# Side-chain swaps in an antibody Fv modelled against SdhE

A tryptophan at the end of a helix, just ahead of a short polar loop, marks the antibody's site on the alphaproteobacterial FAD assembly factor SdhE. All structures and effects here come from computer prediction, and none has been measured in the laboratory.

Target: MYIINNIGFFMKNEFQNKLIYRSWHRGTKELDLILGNFIENNISSMKEEEIKLYEELLASEDPEIYNWIVKLENSPNKSLDILIKKIRSYLQSNNIDVLN

Starting Fv: VH: QVQLQESGPGLVKPSETLSLTCTVSGGSISSSGYSWGWIRQPPGKGLEWIGSIVNLEFTLYNPSLKSRVTISVDTSKNQFSLKMNSMTAADTAVYYCARAGGYQEYNGYQYPIDYFDYWGQGTLVTVSS VL: QSALTQPPSVSGAPGQRVAISCTGSSANLRDGSYVHWYQQLPRTAPKLLIYGNDERASGVPDRFSGSQSGTSASLVITGLQPEDEADYFCQSLDSRLDAQVFGTGTKVTVL

Computed backbone of the complex, before any changes:
Amino acid sequence: MYIINNIGFFMKNEFQNKLIYRSWHRGTKELDLILGNFIENNISSMKEEEIKLYEELLASEDPEIYNWIVKLENSPNKSLDILIKKIRSYLQSNNIDVLN
Amino acid sequence: QVQLQESGPGLVKPSETLSLTCTVSGGSISSSGYSWGWIRQPPGKGLEWIGSIVNLEFTLYNPSLKSRVTISVDTSKNQFSLKMNSMTAADTAVYYCARAGGYQEYNGYQYPIDYFDYWGQGTLVTVSS
Amino acid sequence: QSALTQPPSVSGAPGQRVAISCTGSSANLRDGSYVHWYQQLPRTAPKLLIYGNDERASGVPDRFSGSQSGTSASLVITGLQPEDEADYFCQSLDSRLDAQVFGTGTKVTVL
């Protein structure tokens, strides 16, 4: 059973459930694992403003998102850069290695 | 084994609303982890995804059709439905319902992927006066 | 809605190898993308053939194989048989639009 379908589903609204779905369905293995793991394990502790910022991140081009998180490039948006650093920190602290 | 069957009218007048129903048998539409979708194919042409209801919780729609499409579910009848407003000749197609779901493993992790593993037979809908 | 680009047709004699390309943009098909393939026999519904680039669906013979690299994916049929004459469609996800995208379709003709 997918994590997206069990752990947090009963505790979240339709908007958050869709956001978790979108995070797991970027269409590439690396981004799916990066974003899906992050949001599923952090969404319940994120403030509304941070969740909206995460939605803005998902609206960015996937190659850019990948470059910011994996290739350590800075985004042109300061608010997004803070969130991206949180994502990187989460991946490091949980030893999530999605590279070949 | 899960089976899907489309039902509804084969002829719709221009500007009117199409209503189709997909009946699921051999399994429950309420089973977690699946999406239930509609795909259409104009005669002699390719496949176009219309939309899906994901895990019975929210819908996703093809952006080019979103303004006139609604997908709904009736769990008591084990059915999901398509409603498409403002039909035109360009909407003449075979309409399929299908189930999506599954997962794939990468680097020891499992993650969801969406492929359509069971399809209905399809039903031709003609838009003509 | 954009479609993935496939050649309109390919052909081969029985026993031969044919390959079908599926080309997208960085928005819907890039390194690491998952591409699925469907076979559609005349006047029938599509049937899942390959999922996740290279996994065969249940009951699919091993002469069907898939791969993905760059902005392209490929379905290969070796040992072509008369019953392989069908239309073949690729599919991927456009994550910007949250939309499933199918290829334009390829008719395989067995000579």

Numbering runs sequentially along each chain. Residues marked heavy or light belong to the antibody, and all others to SdhE. Each mutant is compared with the parent sequence, the best design up to that point.

Mutant 1. The swaps are heavy Phe58 to Thr, heavy Leu60 to Ile and heavy Tyr106 to Trp. In CDR-H2, the phenylalanine lies against Glu14, Asn17, Lys18 and Tyr21, and the leucine against Lys18 and Tyr21. The CDR-H3 tyrosine touches Lys29 and Leu33 and hydrogen-bonds to Glu30 and the Val98 backbone. Predicted affinity is higher, and all three swaps enter the parent sequence. Heavy Thr58 keeps Asn17 and Lys18, and heavy Ile60 keeps Tyr21. Heavy Trp106 gives up the hydrogen bonds but spans Lys29, Leu33, Asp97, Val98 and Asn100. Its broader ring may hold the target's C-terminal tail better, though no swap is tested alone.

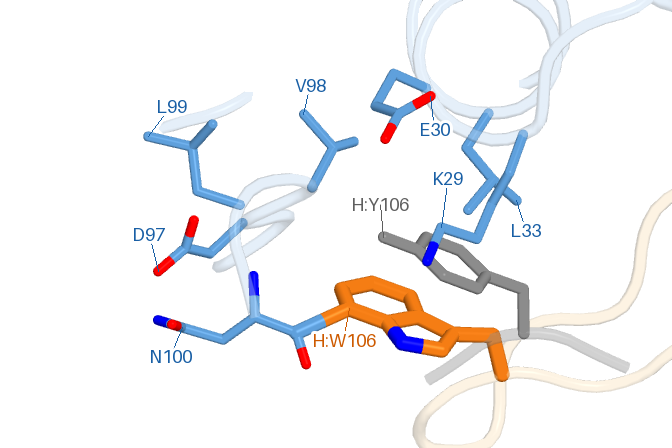
Heavy Tyr106 to Trp near Lys29, Leu33 and Val98, with the old side chain gray, the new one orange and target residues blue. Throughout, dashed lines are the polar contacts of just the one model drawn; only those that persist from model to model count as bonds in the text.

Mutant 2. Light Tyr34 goes to Arg, light Leu93 to Ile and light Arg96 to Asp. The tyrosine lines Gly27 to Lys29, the leucine lines His25 to Gly27, and the arginine forms a salt bridge with Glu61. Predicted affinity is essentially unchanged, so the parent sequence stays. Light Arg34 pairs with Asp32, light Ile93 loses Arg26, and light Asp96 puts a like charge near Glu61. The new salt bridge may offset the lost one, or neither may matter much.

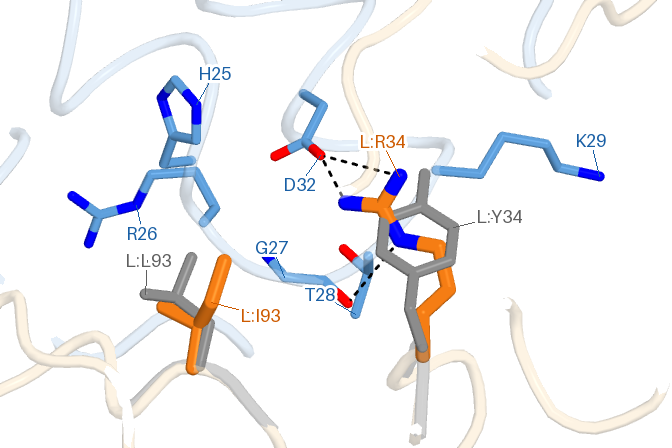
Light Tyr34 to Arg and light Leu93 to Ile, with His25 to Lys29 and Asp32.

Mutant 3. Heavy Tyr34, which has no stable target contact from CDR-H1, becomes Phe. The swap leaves predicted affinity about level and is not kept. The phenylalanine makes no lasting contact either, suggesting that the hydroxyl contributes little.

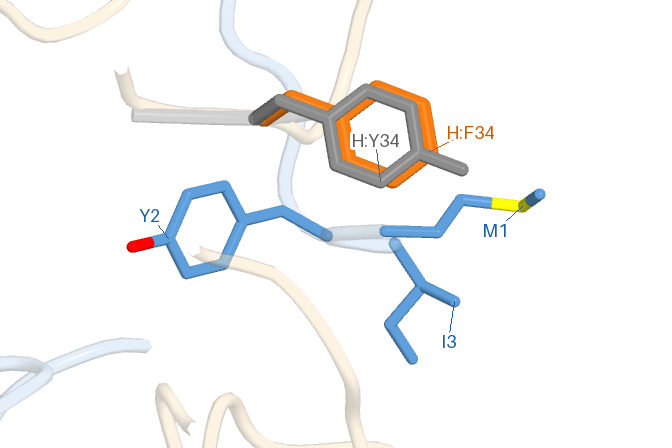
Heavy Tyr34 to Phe, with Met1, Tyr2 and Ile3.

Mutant 4. Heavy Ser32, also without a stable contact in CDR-H1, becomes Arg. Predicted affinity hardly moves, and the serine stays. Even this long side chain finds no consistent partner, so the position probably lies outside the interface.

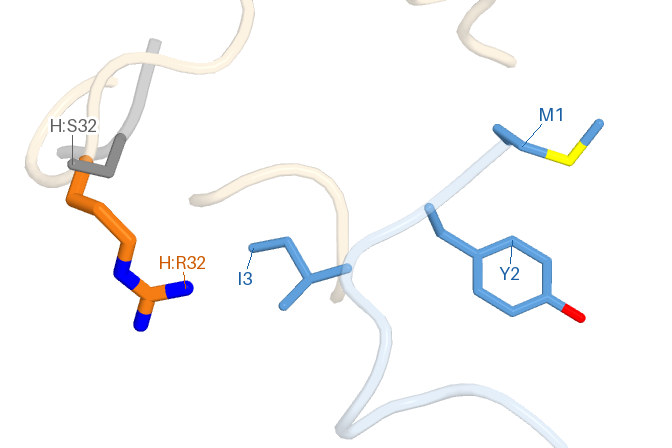
Heavy Ser32 to Arg, with Met1, Tyr2 and Ile3.

Mutant 5. Three CDR-H3 swaps are combined: heavy Gly101 to Ala, heavy Trp106 to Tyr and heavy Pro112 to Glu. The glycine has no regular partner, the tryptophan bridges Lys29 and Leu33 to the tail, and the proline rests on Tyr2, Trp24 and His25. Predicted affinity is much lower, and the mutant is dropped. No reliable complex emerges, so contacts cannot explain the loss. Since the starting Fv docks with heavy Tyr106, the other swaps are likelier causes, perhaps through a change in loop shape.

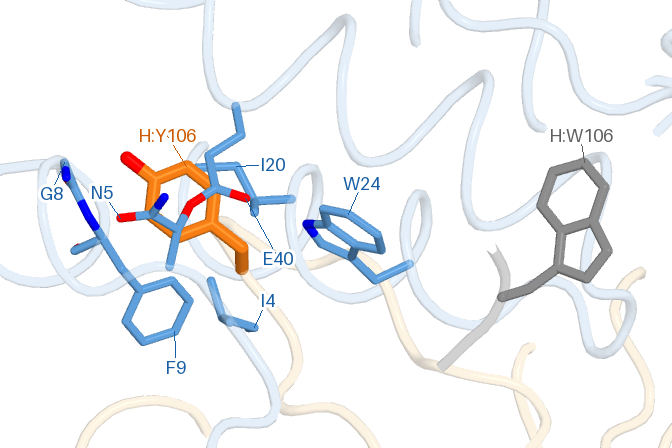
Heavy Trp106 to Tyr, overlaid on the parent's pose, with target residues including Phe9, Ile20 and Trp24.

Mutant 6. The single swap is heavy Tyr109 to Arg in CDR-H3. The tyrosine touches Leu33 and Ile96 and hydrogen-bonds to the Asn95 backbone. The result is a much higher predicted affinity, and this mutant becomes the parent sequence. The arginine leaves Leu33, stays against Ile96 and hydrogen-bonds to the Asn94 backbone. Asn94 ends a helix, where exposed carbonyls tend to welcome a positive hydrogen-bond donor, which may explain the gain.

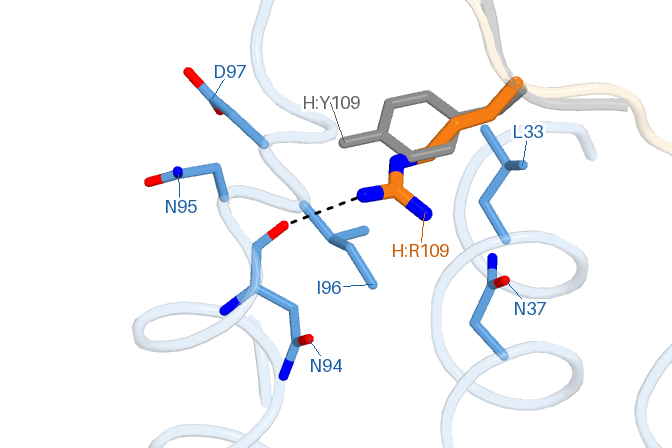
Heavy Tyr109 to Arg, with Leu33, Asn94, Asn95 and Ile96.

Mutant 7. Heavy Pro112 to Ile accompanies light Arg30 to Ala. The proline sits on Tyr2, Trp24 and His25, while the arginine touches Thr28 and pairs with Asp62. Predicted affinity falls far lower, and neither swap is retained. The Fv cannot be placed with confidence. Losing either the proline's rigidity or the salt bridge could be responsible.

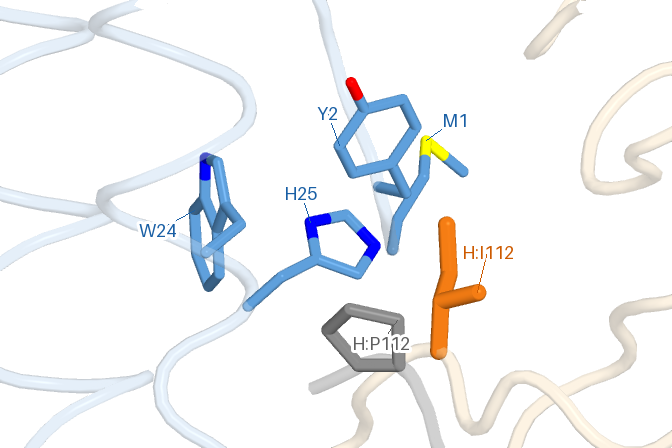
Heavy Pro112 to Ile, overlaid on the parent's pose, with Tyr2, Trp24 and His25.

Mutant 8. Heavy Glu57 becomes Gln, heavy Thr59 becomes Glu and heavy Tyr103 becomes Met. The first has no stable contact, the second grazes Lys18, and the third lies against Met1 and Tyr2. With predicted affinity about the same, the parent sequence stands. Heavy Gln57 remains unengaged, heavy Glu59 still only grazes Lys18, and heavy Met103 loses the N-terminal contacts, which therefore seem dispensable.

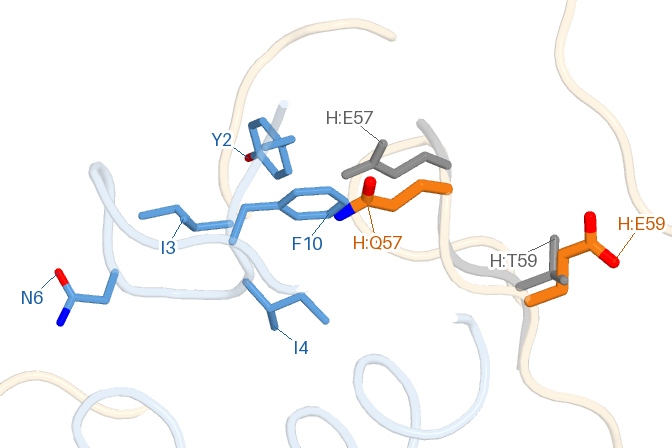
Heavy Glu57 to Gln and heavy Thr59 to Glu, with Tyr2, Ile3, Ile4, Asn6 and Phe10.

Mutant 9. The swaps are heavy Gln110 to Trp and heavy Pro112 to Tyr. The glutamine brushes Met1, Trp24 and Leu33, and the proline meets Tyr2, Trp24 and His25. Predicted affinity is lower, and both are discarded. Heavy Trp110 reaches Ile4. Heavy Tyr112 keeps Tyr2 and Trp24 and hydrogen-bonds to the Ile3 backbone, but loses His25. Extra contact with the N-terminus apparently does not repay the change near the centre of the site.

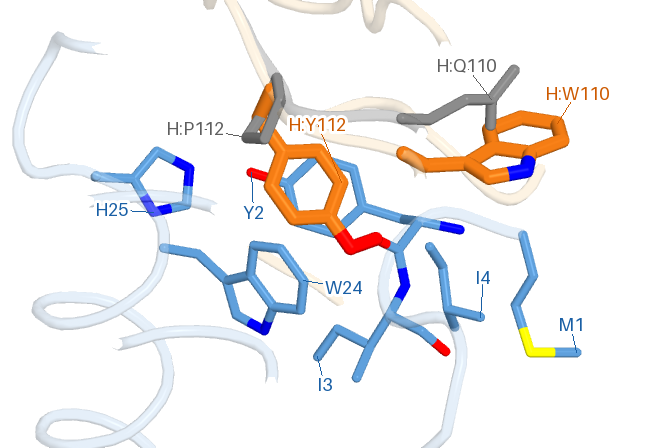
Heavy Pro112 to Tyr and heavy Gln110 to Trp, with Met1 to Ile4, Trp24 and His25.

Mutant 10. Heavy Asp114 goes to Asn, light Tyr34 to Asn and light Arg96 to His. The aspartate hydrogen-bonds to His25, and the arginine pairs with Glu61. The tyrosine covers Gly27 and Thr28 and hydrogen-bonds to Asp32 and the Thr28 backbone. This combination has lower predicted affinity and is set aside. Heavy Asn114 still bonds to His25, light Asn34 has only a backbone bond to Gly27, and light His96 scarcely reaches Glu61. Mutant 2 tolerates losing the Glu61 salt bridge, so the missing ring or the neutralized aspartate seems more likely to matter.

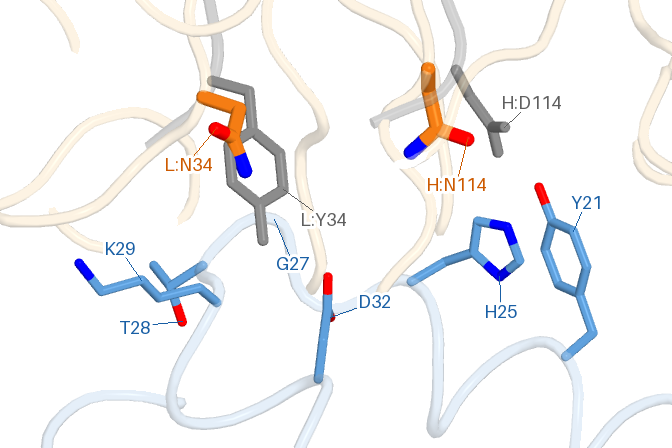
Light Tyr34 to Asn and heavy Asp114 to Asn, with His25, Gly27, Thr28 and Asp32.

Mutant 11. Heavy Pro112, against Tyr2, Trp24 and His25, is swapped alone to Arg. Predicted affinity is far lower, so the proline remains. No dependable pose is found. Acidic, aliphatic, aromatic and basic replacements all occur in poorer mutants, suggesting that the proline's compact ring and backbone constraint are what count.

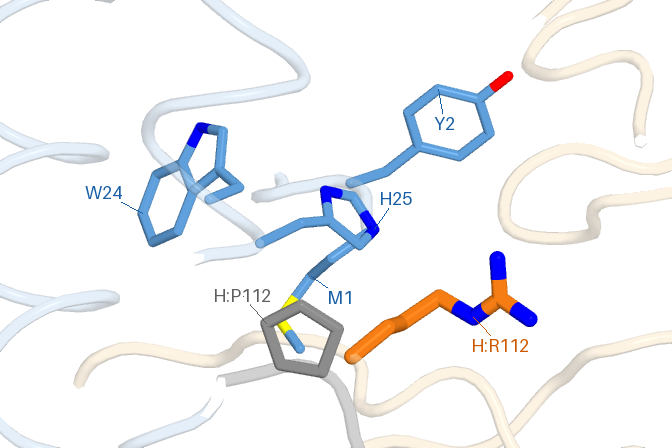
Heavy Pro112 to Arg, with Tyr2, Trp24 and His25.

Mutant 12. Heavy Arg109 to Tyr is paired with light Gly32 to His. The arginine holds the Asn94 backbone and Ile96, while the glycine skims Gly27 to Lys29. Lower predicted affinity leaves the parent sequence in place. The tyrosine resumes its contacts with Leu33, Ile96 and the Asn95 backbone, and the histidine hydrogen-bonds to Glu30. Given mutant 6, removing the arginine probably explains the decline.

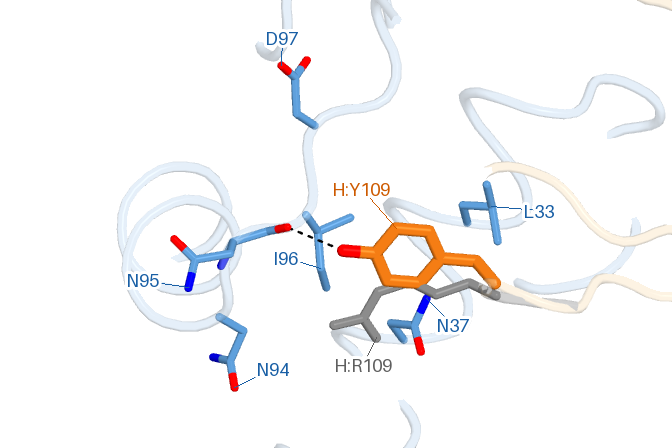
Heavy Arg109 to Tyr, with Leu33, Asn94, Asn95 and Ile96.

Mutant 13. Heavy Asn55 becomes Leu and heavy Asn107 becomes Arg. The former has no stable contact, and the latter just brushes Asp97 and Asn100. Predicted affinity comes out higher, and both swaps join the parent sequence. Heavy Leu55 only grazes Ile3, whereas heavy Arg107 forms a salt bridge with Asp97 and hydrogen-bonds to the backbones of Asp97 and Leu99. That fit to the tail makes the arginine the likelier contributor, although it is not tested separately.

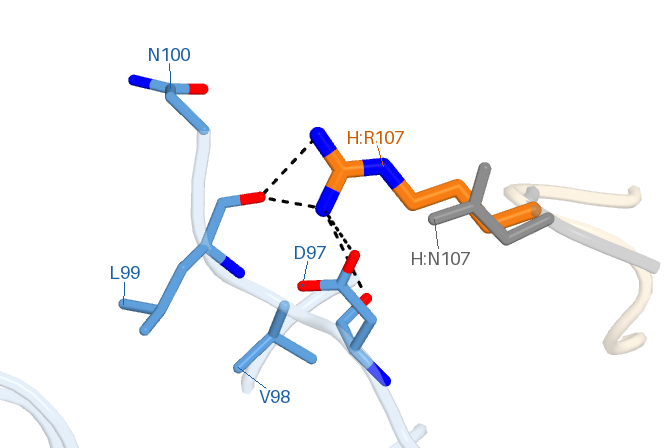
Heavy Asn107 to Arg, with Asp97, Val98, Leu99 and Asn100.

Mutant 14. The swaps are heavy Arg109 to Gly, heavy Pro112 to Arg and light Tyr34 to Arg. The old residues engage, respectively, Asn94 and Ile96; Trp24; and Gly27, Thr28 and Asp32. Predicted affinity drops much lower, and none is carried forward. There is no trustworthy complex to inspect. The proline swap alone has this effect in mutant 11, so little can be inferred about the others.

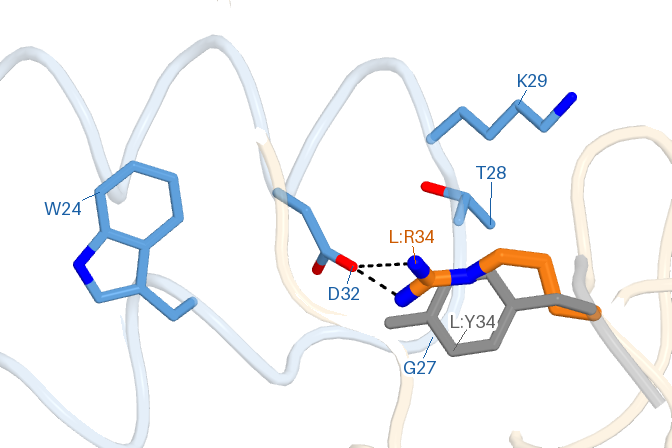
Light Tyr34 to Arg, with Trp24, Gly27, Thr28, Lys29 and Asp32.

Mutant 15. Heavy Asp114, hydrogen-bonded to His25, becomes Tyr. This single swap gives much lower predicted affinity and is rejected. The tyrosine has no stable target contact. A bulky neutral ring is probably a poor substitute for a short carboxylate beside the histidine.

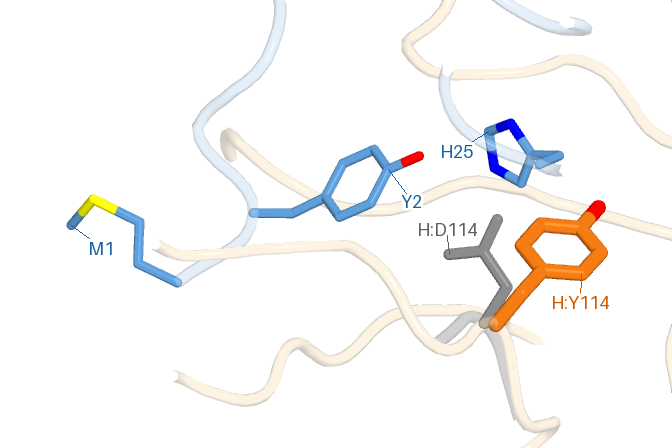
Heavy Asp114 to Tyr, with Met1, Tyr2 and His25.

Mutant 16. Heavy Tyr111 goes to Lys, heavy Asp114 to Ser and light Ser26 to Arg. The tyrosine lies against Trp24, Lys29 and Leu33, the aspartate bonds to His25, and the serine grazes Pro63. Predicted affinity is far lower, and the parent sequence is retained. Heavy Lys111 keeps Trp24 and pairs with Asp32 but loses Lys29 and Leu33, while light Tyr34 loses Asp32. Heavy Ser114 still bonds to His25, and light Arg26 remains peripheral. Lost aromatic packing may contribute, as may lost charge at heavy 114, where neither Asn nor Ser preserves predicted affinity in its mutant despite keeping the hydrogen bond.

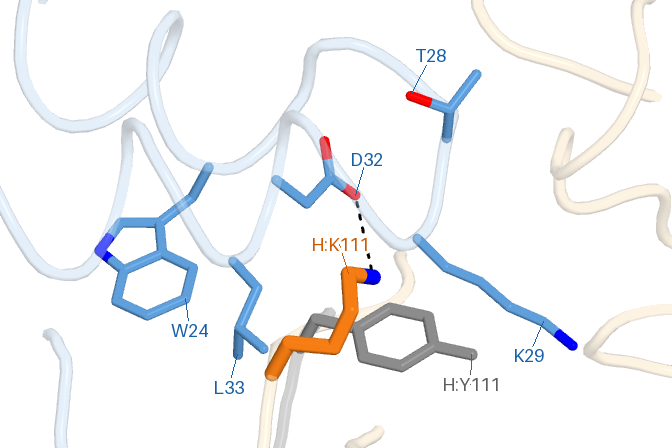
Heavy Tyr111 to Lys, with Trp24, Lys29, Asp32 and Leu33.

The best design overall is mutant 13, which carries heavy Leu55, Thr58, Ile60, Trp106, Arg107 and Arg109. Its interface is modelled with confidence, and its predicted affinity is much higher than that of the starting Fv.

Final Fv: VH: QVQLQESGPGLVKPSETLSLTCTVSGGSISSSGYSWGWIRQPPGKGLEWIGSIVLLETTIYNPSLKSRVTISVDTSKNQFSLKMNSMTAADTAVYYCARAGGYQEWRGRQYPIDYFDYWGQGTLVTVSS VL: QSALTQPPSVSGAPGQRVAISCTGSSANLRDGSYVHWYQQLPRTAPKLLIYGNDERASGVPDRFSGSQSGTSASLVITGLQPEDEADYFCQSLDSRLDAQVFGTGTKVTVL

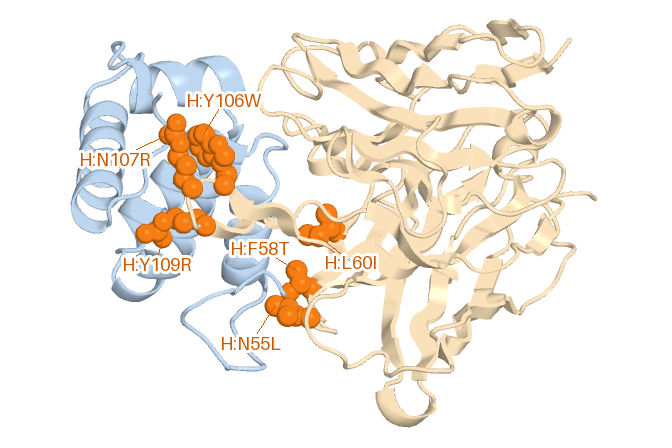
The final complex, with SdhE pale blue, the Fv pale orange and side chains that differ from the start as orange spheres.

The predictions favor an interface carried by CDR-H3. Around Trp24, Lys29 and Leu33, they favor proline at heavy 112 and aromatic rings at heavy 111 and 106, with aspartate at heavy 114 facing His25. Toward the C-terminus, they favor long, positive hydrogen-bond donors: arginine at heavy 109 for the Asn94 backbone and, less certainly, at heavy 107 for Asp97. The evidence is firmest for heavy 109, 112 and 114, each tested alone.

In support, modest CDR-H2 side chains suffice along Asn17, Lys18 and Tyr21, and a large residue at light 34 appears to suit Gly27, Thr28 and Asp32. The tested CDR-H1 swaps and added contacts with the N-terminus bring no predicted gain. The predictions argue against replacing heavy Pro112 or Asp114, removing heavy Arg109, or trading the ring of heavy Tyr111 for a salt bridge.